User: The target is an Ig-like domain-containing protein from Salmoninae: MAESRVHNQFKLTSKNYVEADVGEEVTLPCHLSPDTSAVATTIRWFKGTECIYLYKNGQVTERSGYKGRVSLITQELERGNVSLRLRDFRWSDTGFYICQVIHGEQKEEAAVGLRDREGKCSRTPVMFLNT
The starting antibody Fv, numbered sequentially along its heavy (HC) and light (LC) chains, is: VH: EVTLKESGPALVKPTQTLTLTCTFSGFSLDADLMGVGWIRQPPGKALEWLANILSTGVKQYNPSLKNRLTISKDTSKNQVVLTMTNMDPVDTATYYCARLYDDRYDVWGQGTMVTVSS VL: DIQMTQSPSSLSASVGDRVTITCLASEDVDNLLAWYQQKPGKAPKLLIYAASNLQSGVPSRFSGSGSGTDYTLTISSLQPEDFATYYCQQVDTNPLTFGGGTKVEIK

The predicted pose of the binder on its target:
Amino acid sequence: MAESRVHNQFKLTSKNYVEADVGEEVTLPCHLSPDTSAVATTIRWFKGTECIYLYKNGQVTERSGYKGRVSLITQELERGNVSLRLRDFRWSDTGFYICQVIHGEQKEEAAVGLRDREGKCSRTPVMFLNT
Amino acid sequence: EVTLKESGPALVKPTQTLTLTCTFSGFSLDADLMGVGWIRQPPGKALEWLANILSTGVKQYNPSLKNRLTISKDTSKNQVVLTMTNMDPVDTATYYCARLYDDRYDVWGQGTMVTVSS
Amino acid sequence: DIQMTQSPSSLSASVGDRVTITCLASEDVDNLLAWYQQKPGKAPKLLIYAASNLQSGVPSRFSGSGSGTDYTLTISSLQPEDFATYYCQQVDTNPLTFGGGTKVEIK
Repeated sequence: MAESRVHNQFKLTSKNYVEADVGEEVTLPCHLSPDTSAVATTIRWFKGTECIYLYKNGQVTERSGYKGRVSLITQELERGNVSLRLRDFRWSDTGFYICQVIHGEQKEEAAVGLRDREGKCSRTPVMFLNT
Repeated sequence: EVTLKESGPALVKPTQTLTLTCTFSGFSLDADLMGVGWIRQPPGKALEWLANILSTGVKQYNPSLKNRLTISKDTSKNQVVLTMTNMDPVDTATYYCARLYDDRYDVWGQGTMVTVSS
Repeated sequence: DIQMTQSPSSLSASVGDRVTITCLASEDVDNLLAWYQQKPGKAPKLLIYAASNLQSGVPSRFSGSGSGTDYTLTISSLQPEDFATYYCQQVDTNPLTFGGGTKVEIK
């Protein structure tokens, strides 16, 4: 066995925020650190608490409201790039997303906020409007 | 009005575990875009980020301190707890909790001074 | 890690002066930069977020500008209550990092 076994714990790295213009494609970044193949991992992407994308055992499952709009960069999985491409960005897509990678007993998560680039002033959070 | 207040011991011996509680009011940590972070400041020195806990439940740690830090929340009590193991005199600092609203720490607690000394 | 270099480390100025403080990030932080004011013995106070947005309740003499790696806090007409230390912070990439601070003293 000449190849080294990759059996190290990994972490996830990301950017805390990305911006997009309505109608365009945006990439939600998430990378394994150190660079380690993610092909044999379970990858989930969430918007809030809702799983919108699942990769496991080479198989992909997409939530119906995101079907056809989300994908991994499949050739990049071998380098540990598990970033999610989101096509046809809509204002309803704004918010926090969670990248989750599971391998064996290890589960790692990273969060990335998706924002509308048009520079909208942040709205008053709904939780404080009726106090 | 949003408020946060740190509580915990003022004096800790080397090797002991520090537990700090942030008690907050005026917002819900379950609300979108919300989080609570911990930041420390050694006397006369710059601010250093320690950890966040987000409304999503995601926890974020300064990797230079990751194996020493644990953050958790109890939203029914409006509390966030930070635990830091193996304290050392270099960890002497004022410890702040602050509300992370989206991309900014917009409200801070008054801070609590923690001295690590024999 | 993204290093934040503030300059100057301290300055002295007179009431009414225009004061400029700079923050240089070691990598592009995509305008995800905040400015804080800290007075002795007090917690930091948010002034500017997202590089240029003025926090509610902050006087309009404070402004932020810049992009990429270079960011600036400006106080257009220094007031006696602006005697403080100022910190920048990037929130683009973890770990979140602060600049070393700029102490502003009134002559």

Advisor: All structures and binding outcomes here are predictions, with no measurements behind them.

User: The first step is HC S28R, where serine grazes target Met127. Does it weaken the interaction?

Advisor: No, predicted binding is essentially unaffected. Arginine finds no lasting partner, and serine stays.

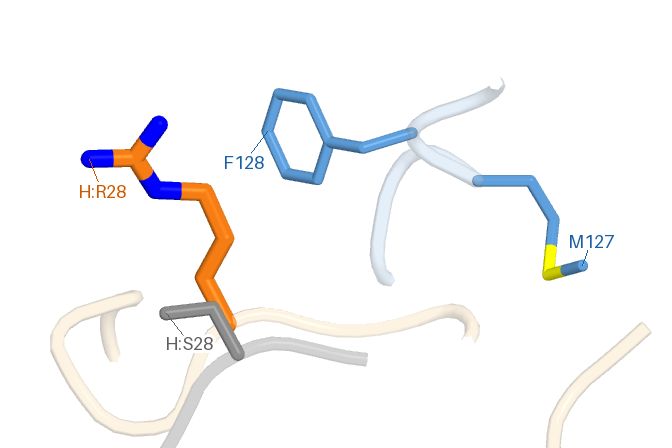
HC S28R near target Met127 and Phe128, with the old side chain gray, the new one orange and target residues blue. Only one of the repeated predictions is pictured each time, with dashes for its possible hydrogen bonds; the text follows the consensus of the predictions, so the two can differ.

User: HC Asp103 packs against target Tyr17, hydrogen-bonds to it through the backbone and salt-bridges target Arg115. If built, would HC D103P beat the starting design?

Advisor: Most likely, yes, so proline is carried forward. It keeps only the Tyr17 packing, and the pose shifts: HC Asp32, Leu33 and Leu54 gain contacts with target Gly95, Gly113 and Phe96, respectively. HC Val58 leaves target Ala111, and HC Asp102 loses its backbone bond to target Tyr17. Proline may stiffen the loop in a shape that seats the others better.

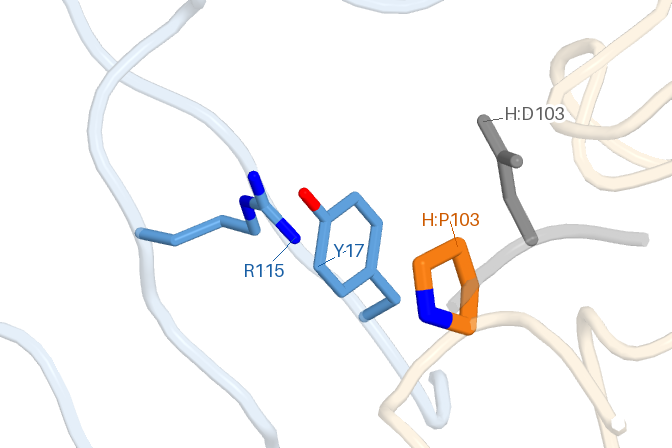
HC D103P with target Tyr17 and Arg115.

User: LC Asn31 has no stable target contact. Rate LC N31W: helps, hurts, or neutral?

Advisor: It hurts badly in the prediction and is dropped. No reliable pose emerges, so contacts cannot explain why, though tryptophan may be too bulky.

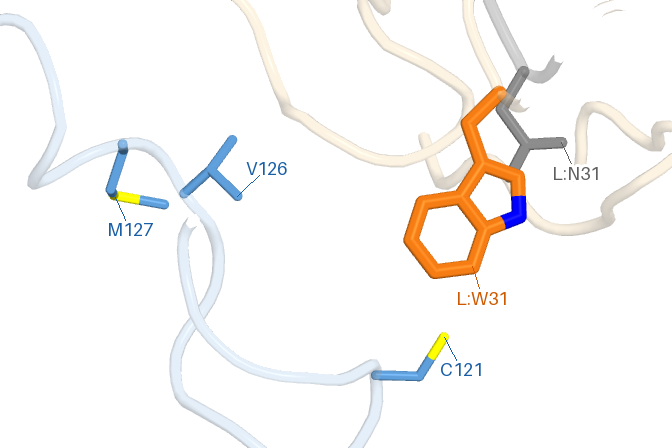
LC N31W with target Cys121, Val126 and Met127.

User: HC Gln60 lightly touches target Asn16 and Ala111. Does HC Q60M weaken binding?

Advisor: Yes, modelled binding weakens, so glutamine stays. The pose shifts and methionine brushes only Asn16. The polar amide may suit this spot better.

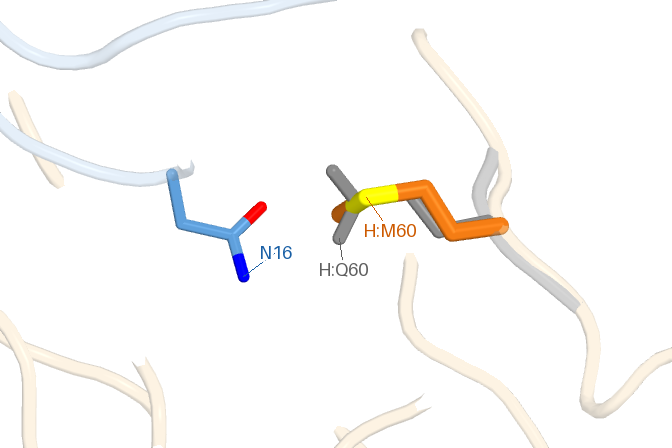
HC Q60M by target Asn16, with the old binder overlaid on the new pose.

User: HC Leu33 rests against target Gly95, Phe96, Gly113 and Arg115. Would HC L33F beat the best design so far?

Advisor: Probably not; they are predicted to be even, and leucine stays. Phenylalanine meets target Thr94, Gly95 and Leu114, while HC Val58 regains target Ala111 and HC Asp32 loses target Gly95. The gains and losses seem to cancel.

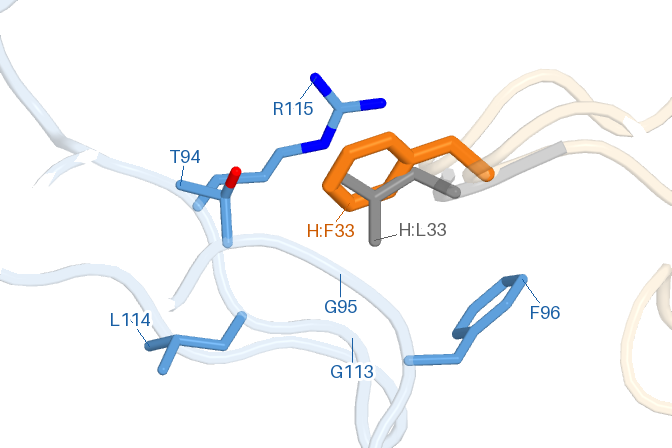
HC L33F among target Thr94 to Phe96 and Gly113 to Arg115.

User: HC Asp32 sits against target Gly95. How does HC D32L rate?

Advisor: Neutral by prediction, so it is not kept. Leucine only skims target Thr94 and Gly95, apparently burying little of its hydrophobic surface.

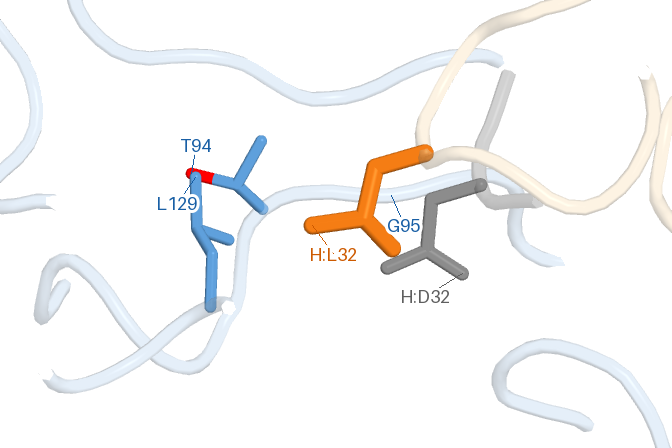
HC D32L with target Thr94, Gly95 and Leu129.

User: HC Leu54 contacts target Phe96, LC Asp30 salt-bridges target Lys15, and LC Asn31 has no steady partner. Does HC L54V + LC D30R + LC N31S weaken the interaction?

Advisor: Yes, predicted binding falls sharply, and none is kept. There is no dependable pose. Arginine could repel target Lys15, but no single swap can be blamed.

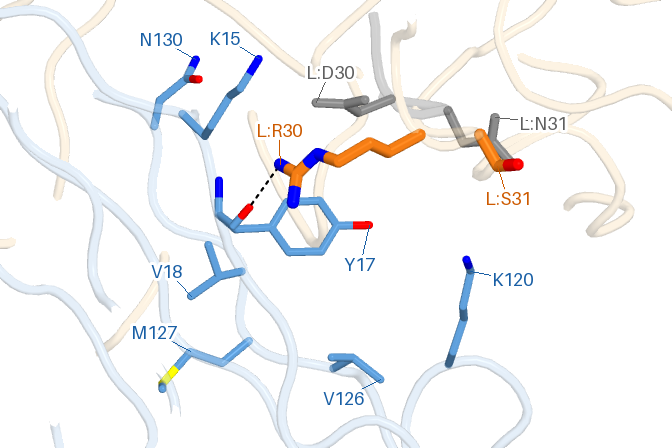
LC D30R + LC N31S with target residues including Lys15 and Tyr17.

User: HC Val58 leans on target Ile98. Would HC V58F outdo the best design so far?

Advisor: Most likely, yes, and it is adopted. The modelled ring spans target Ile98, Glu109, Ala110 and Ala111. Covering more of these strands probably outweighs HC Thr56 losing target Ile98.

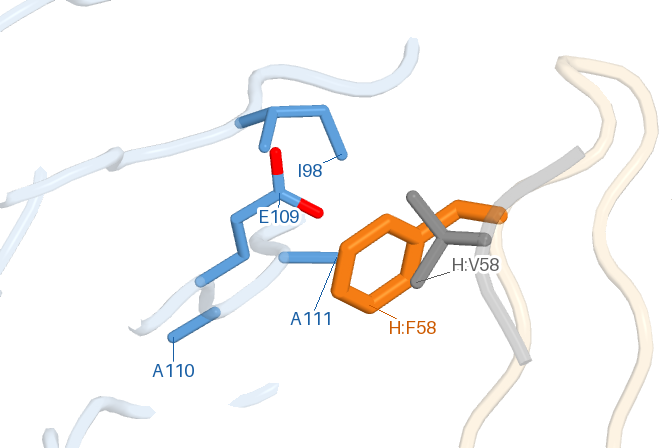
HC V58F with target Ile98 and Glu109 to Ala111.

User: LC Leu32 lies against target Tyr17. Does LC L32M help, hurt, or neither?

Advisor: Neither, as computed, so leucine stays. Methionine just grazes target Tyr17 and Glu19. HC Asp102 trades packing with target Tyr17 and Phe96 for packing and a salt bridge with target Arg115, and LC Asp92 loses its packing with target Lys15. It looks like an even exchange.

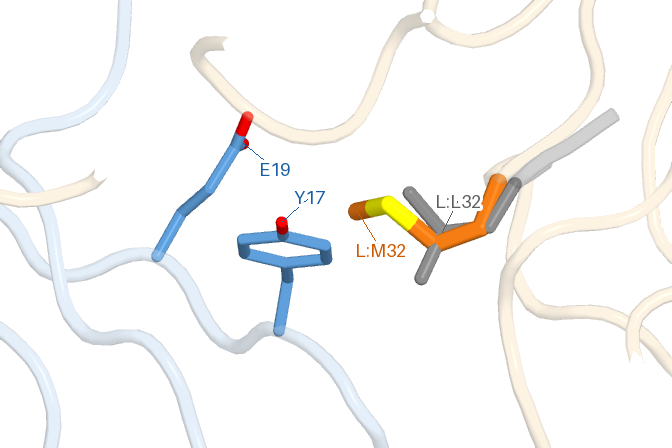
LC L32M with target Tyr17 and Glu19.

User: HC Ser55 just reaches target Phe96. Does HC S55G loosen the interaction?

Advisor: No, predicted binding hardly changes, and serine stays. Glycine makes no lasting contact, suggesting that serine's light touch adds little.

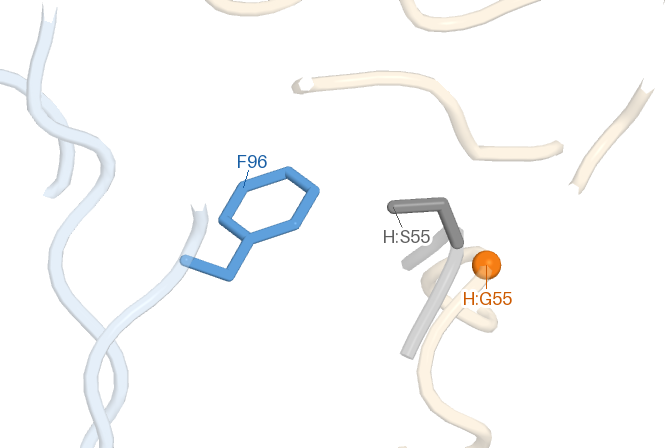
HC S55G beside target Phe96.

User: HC Asp102 packs against target Tyr17 and Phe96. If built, would HC D102N beat the best design so far?

Advisor: Yes, it is expected to, and it is carried forward. Asparagine keeps Phe96 and hydrogen-bonds to the backbone of target Asn16. Its amide can donate a hydrogen bond where aspartate cannot, which may explain the gain.

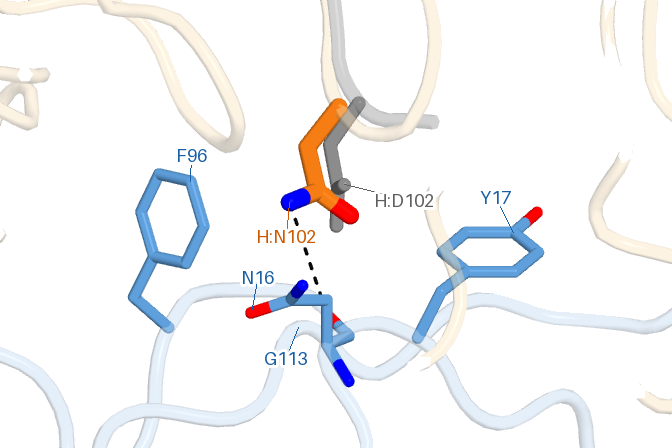
HC D102N with target Asn16, Tyr17, Phe96 and Gly113.

User: LC Asp30 forms a salt bridge with target Lys15. How would you rate LC D30L?

Advisor: It hurts predicted binding, so aspartate stays. Leucine merely brushes the lysine, and the missing charge pair is the likely cost.

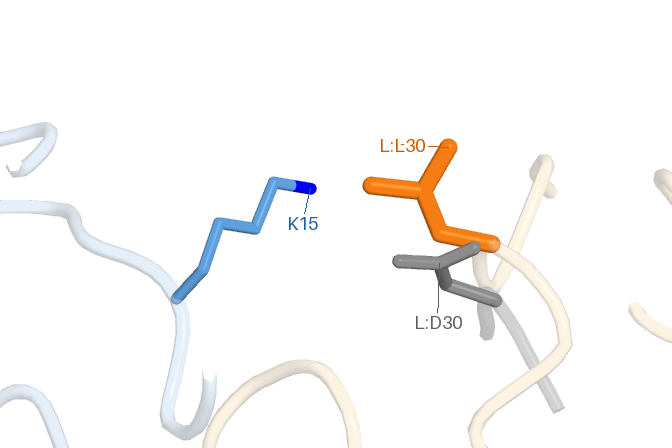
LC D30L beside target Lys15.

User: The backbone of LC Val91 hydrogen-bonds to target Asn16. Does LC V91Q weaken binding?

Advisor: No, the modelled interaction is about the same, and valine stays. The bond survives, presumably because it needs no particular side chain.

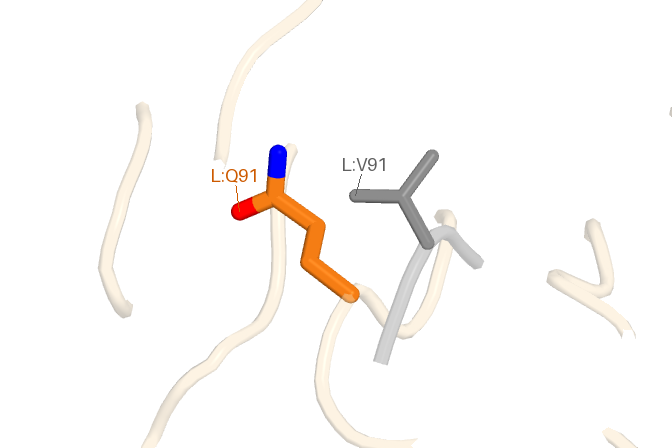
LC V91Q, with no target residue close enough to draw.

User: Would HC S55Y, replacing the serine that grazes target Phe96, beat the best design so far?

Advisor: Probably not; it is predicted to fall far short and is dropped. No trustworthy pose emerges. Since glycine is tolerated, the large ring may simply lack room.

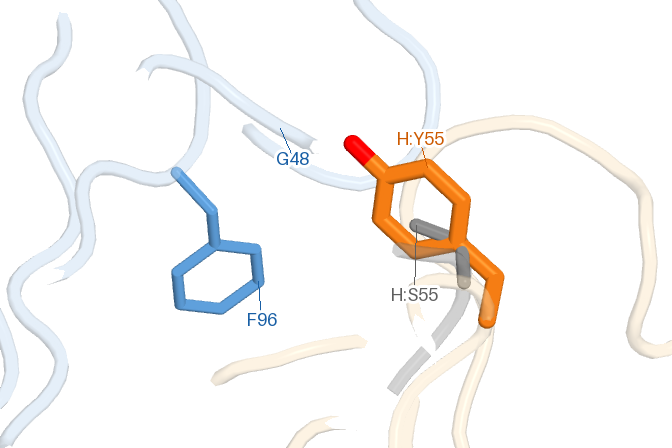
HC S55Y with target Gly48 and Phe96.

User: HC Tyr101 hydrogen-bonds to target Arg115. Is HC Y101R helpful, harmful, or neutral?

Advisor: Neutral in the prediction, and tyrosine stays. Arginine has no steady partner, and HC Asn102 loses its bond to target Asn16. The contacts do not explain why this costs so little.

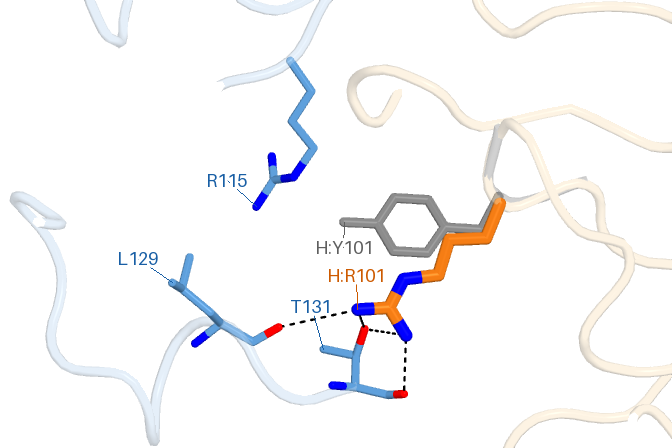
HC Y101R with target Arg115, Leu129 and Thr131.

User: HC Ser55 skims target Phe96, HC Thr56 rests on target Gly48 and Phe96, and LC Leu32 on target Tyr17. Does HC S55N + HC T56V + LC L32E weaken the interaction?

Advisor: No, the predicted interaction tightens, and all three are kept. HC Asn55 packs against target Phe96, and HC Val56 keeps threonine's partners. LC Glu32 only brushes target Tyr17, and LC Asp92 loses its packing with target Lys15. A closer fit around target Phe96 may help, but the swaps' contributions cannot be separated.

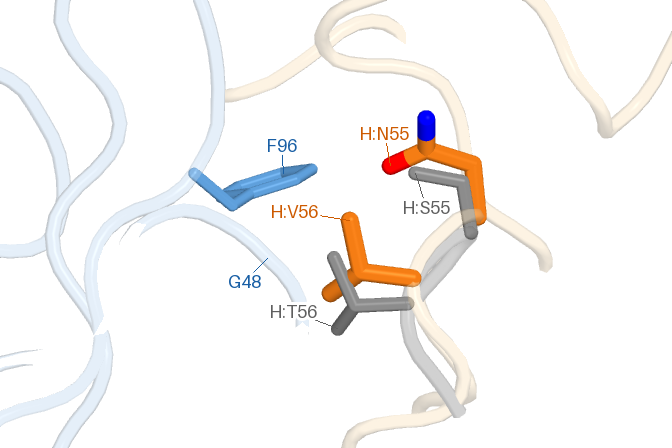
HC S55N + HC T56V with target Gly48 and Phe96.

User: HC Pro103 lies against target Tyr17. Would HC P103D beat the best design so far?

Advisor: Probably not; it falls short in the prediction, so proline stays. Aspartate packs against target Tyr17 and Arg115, restoring the salt bridge. As the pose shifts, HC Asp32 hydrogen-bonds to target Thr94, and HC Asn102 to target Tyr17 and Arg115. However, HC Leu33 and Tyr101 lose their hold on target Arg115, as does HC Asn55 on target Phe96. The fit that proline supports seems worth more than the added polar bonds.

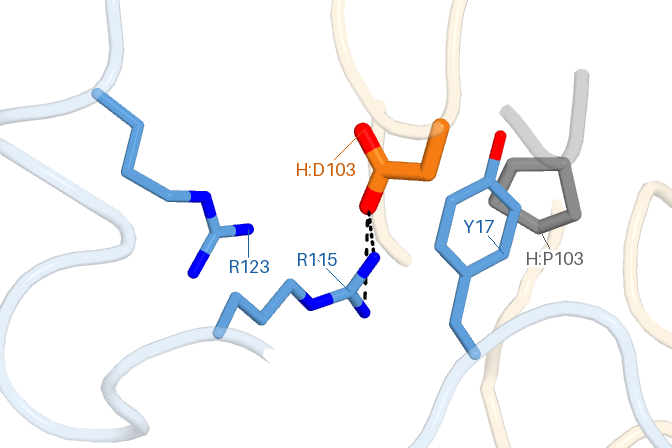
HC P103D with target Tyr17, Arg115 and Arg123.

User: Which design is best overall?

Advisor: The one with HC S55N + T56V + V58F + D102N + D103P and LC L32E, which has a confidently modelled interface and is predicted to bind far better than the start: VH: EVTLKESGPALVKPTQTLTLTCTFSGFSLDADLMGVGWIRQPPGKALEWLANILNVGFKQYNPSLKNRLTISKDTSKNQVVLTMTNMDPVDTATYYCARLYNPRYDVWGQGTMVTVSS VL: DIQMTQSPSSLSASVGDRVTITCLASEDVDNELAWYQQKPGKAPKLLIYAASNLQSGVPSRFSGSGSGTDYTLTISSLQPEDFATYYCQQVDTNPLTFGGGTKVEIK

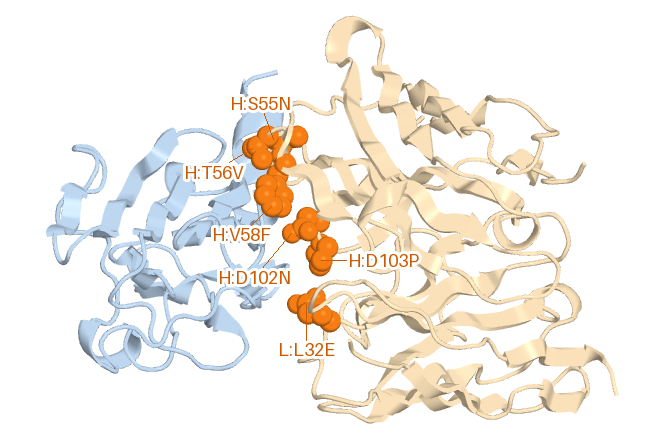
The whole final complex, with the target pale blue, the binder pale orange and changed side chains as orange spheres.

User: What does this target want from a binder?

Advisor: The predictions favor mostly hydrophobic cover for target Phe96, supplied by HC Leu33, Leu54 and Val56 alongside HC Asn55, and an aromatic ring at HC 58 over target Ile98 and Glu109 to Ala111. They prefer a neutral amide at HC 102 for the backbone of target Asn16, and proline at HC 103 against target Tyr17, even at the price of a salt bridge.

They also favor an acid at LC 30, which joins LC Asp92 in pairing with target Lys15, while LC Asn94 and the backbones of LC 91 and 92 hold target Asn16. They argue against large aromatics at HC 55 or LC 31, methionine at HC 60, and removing the negative charge at LC 30.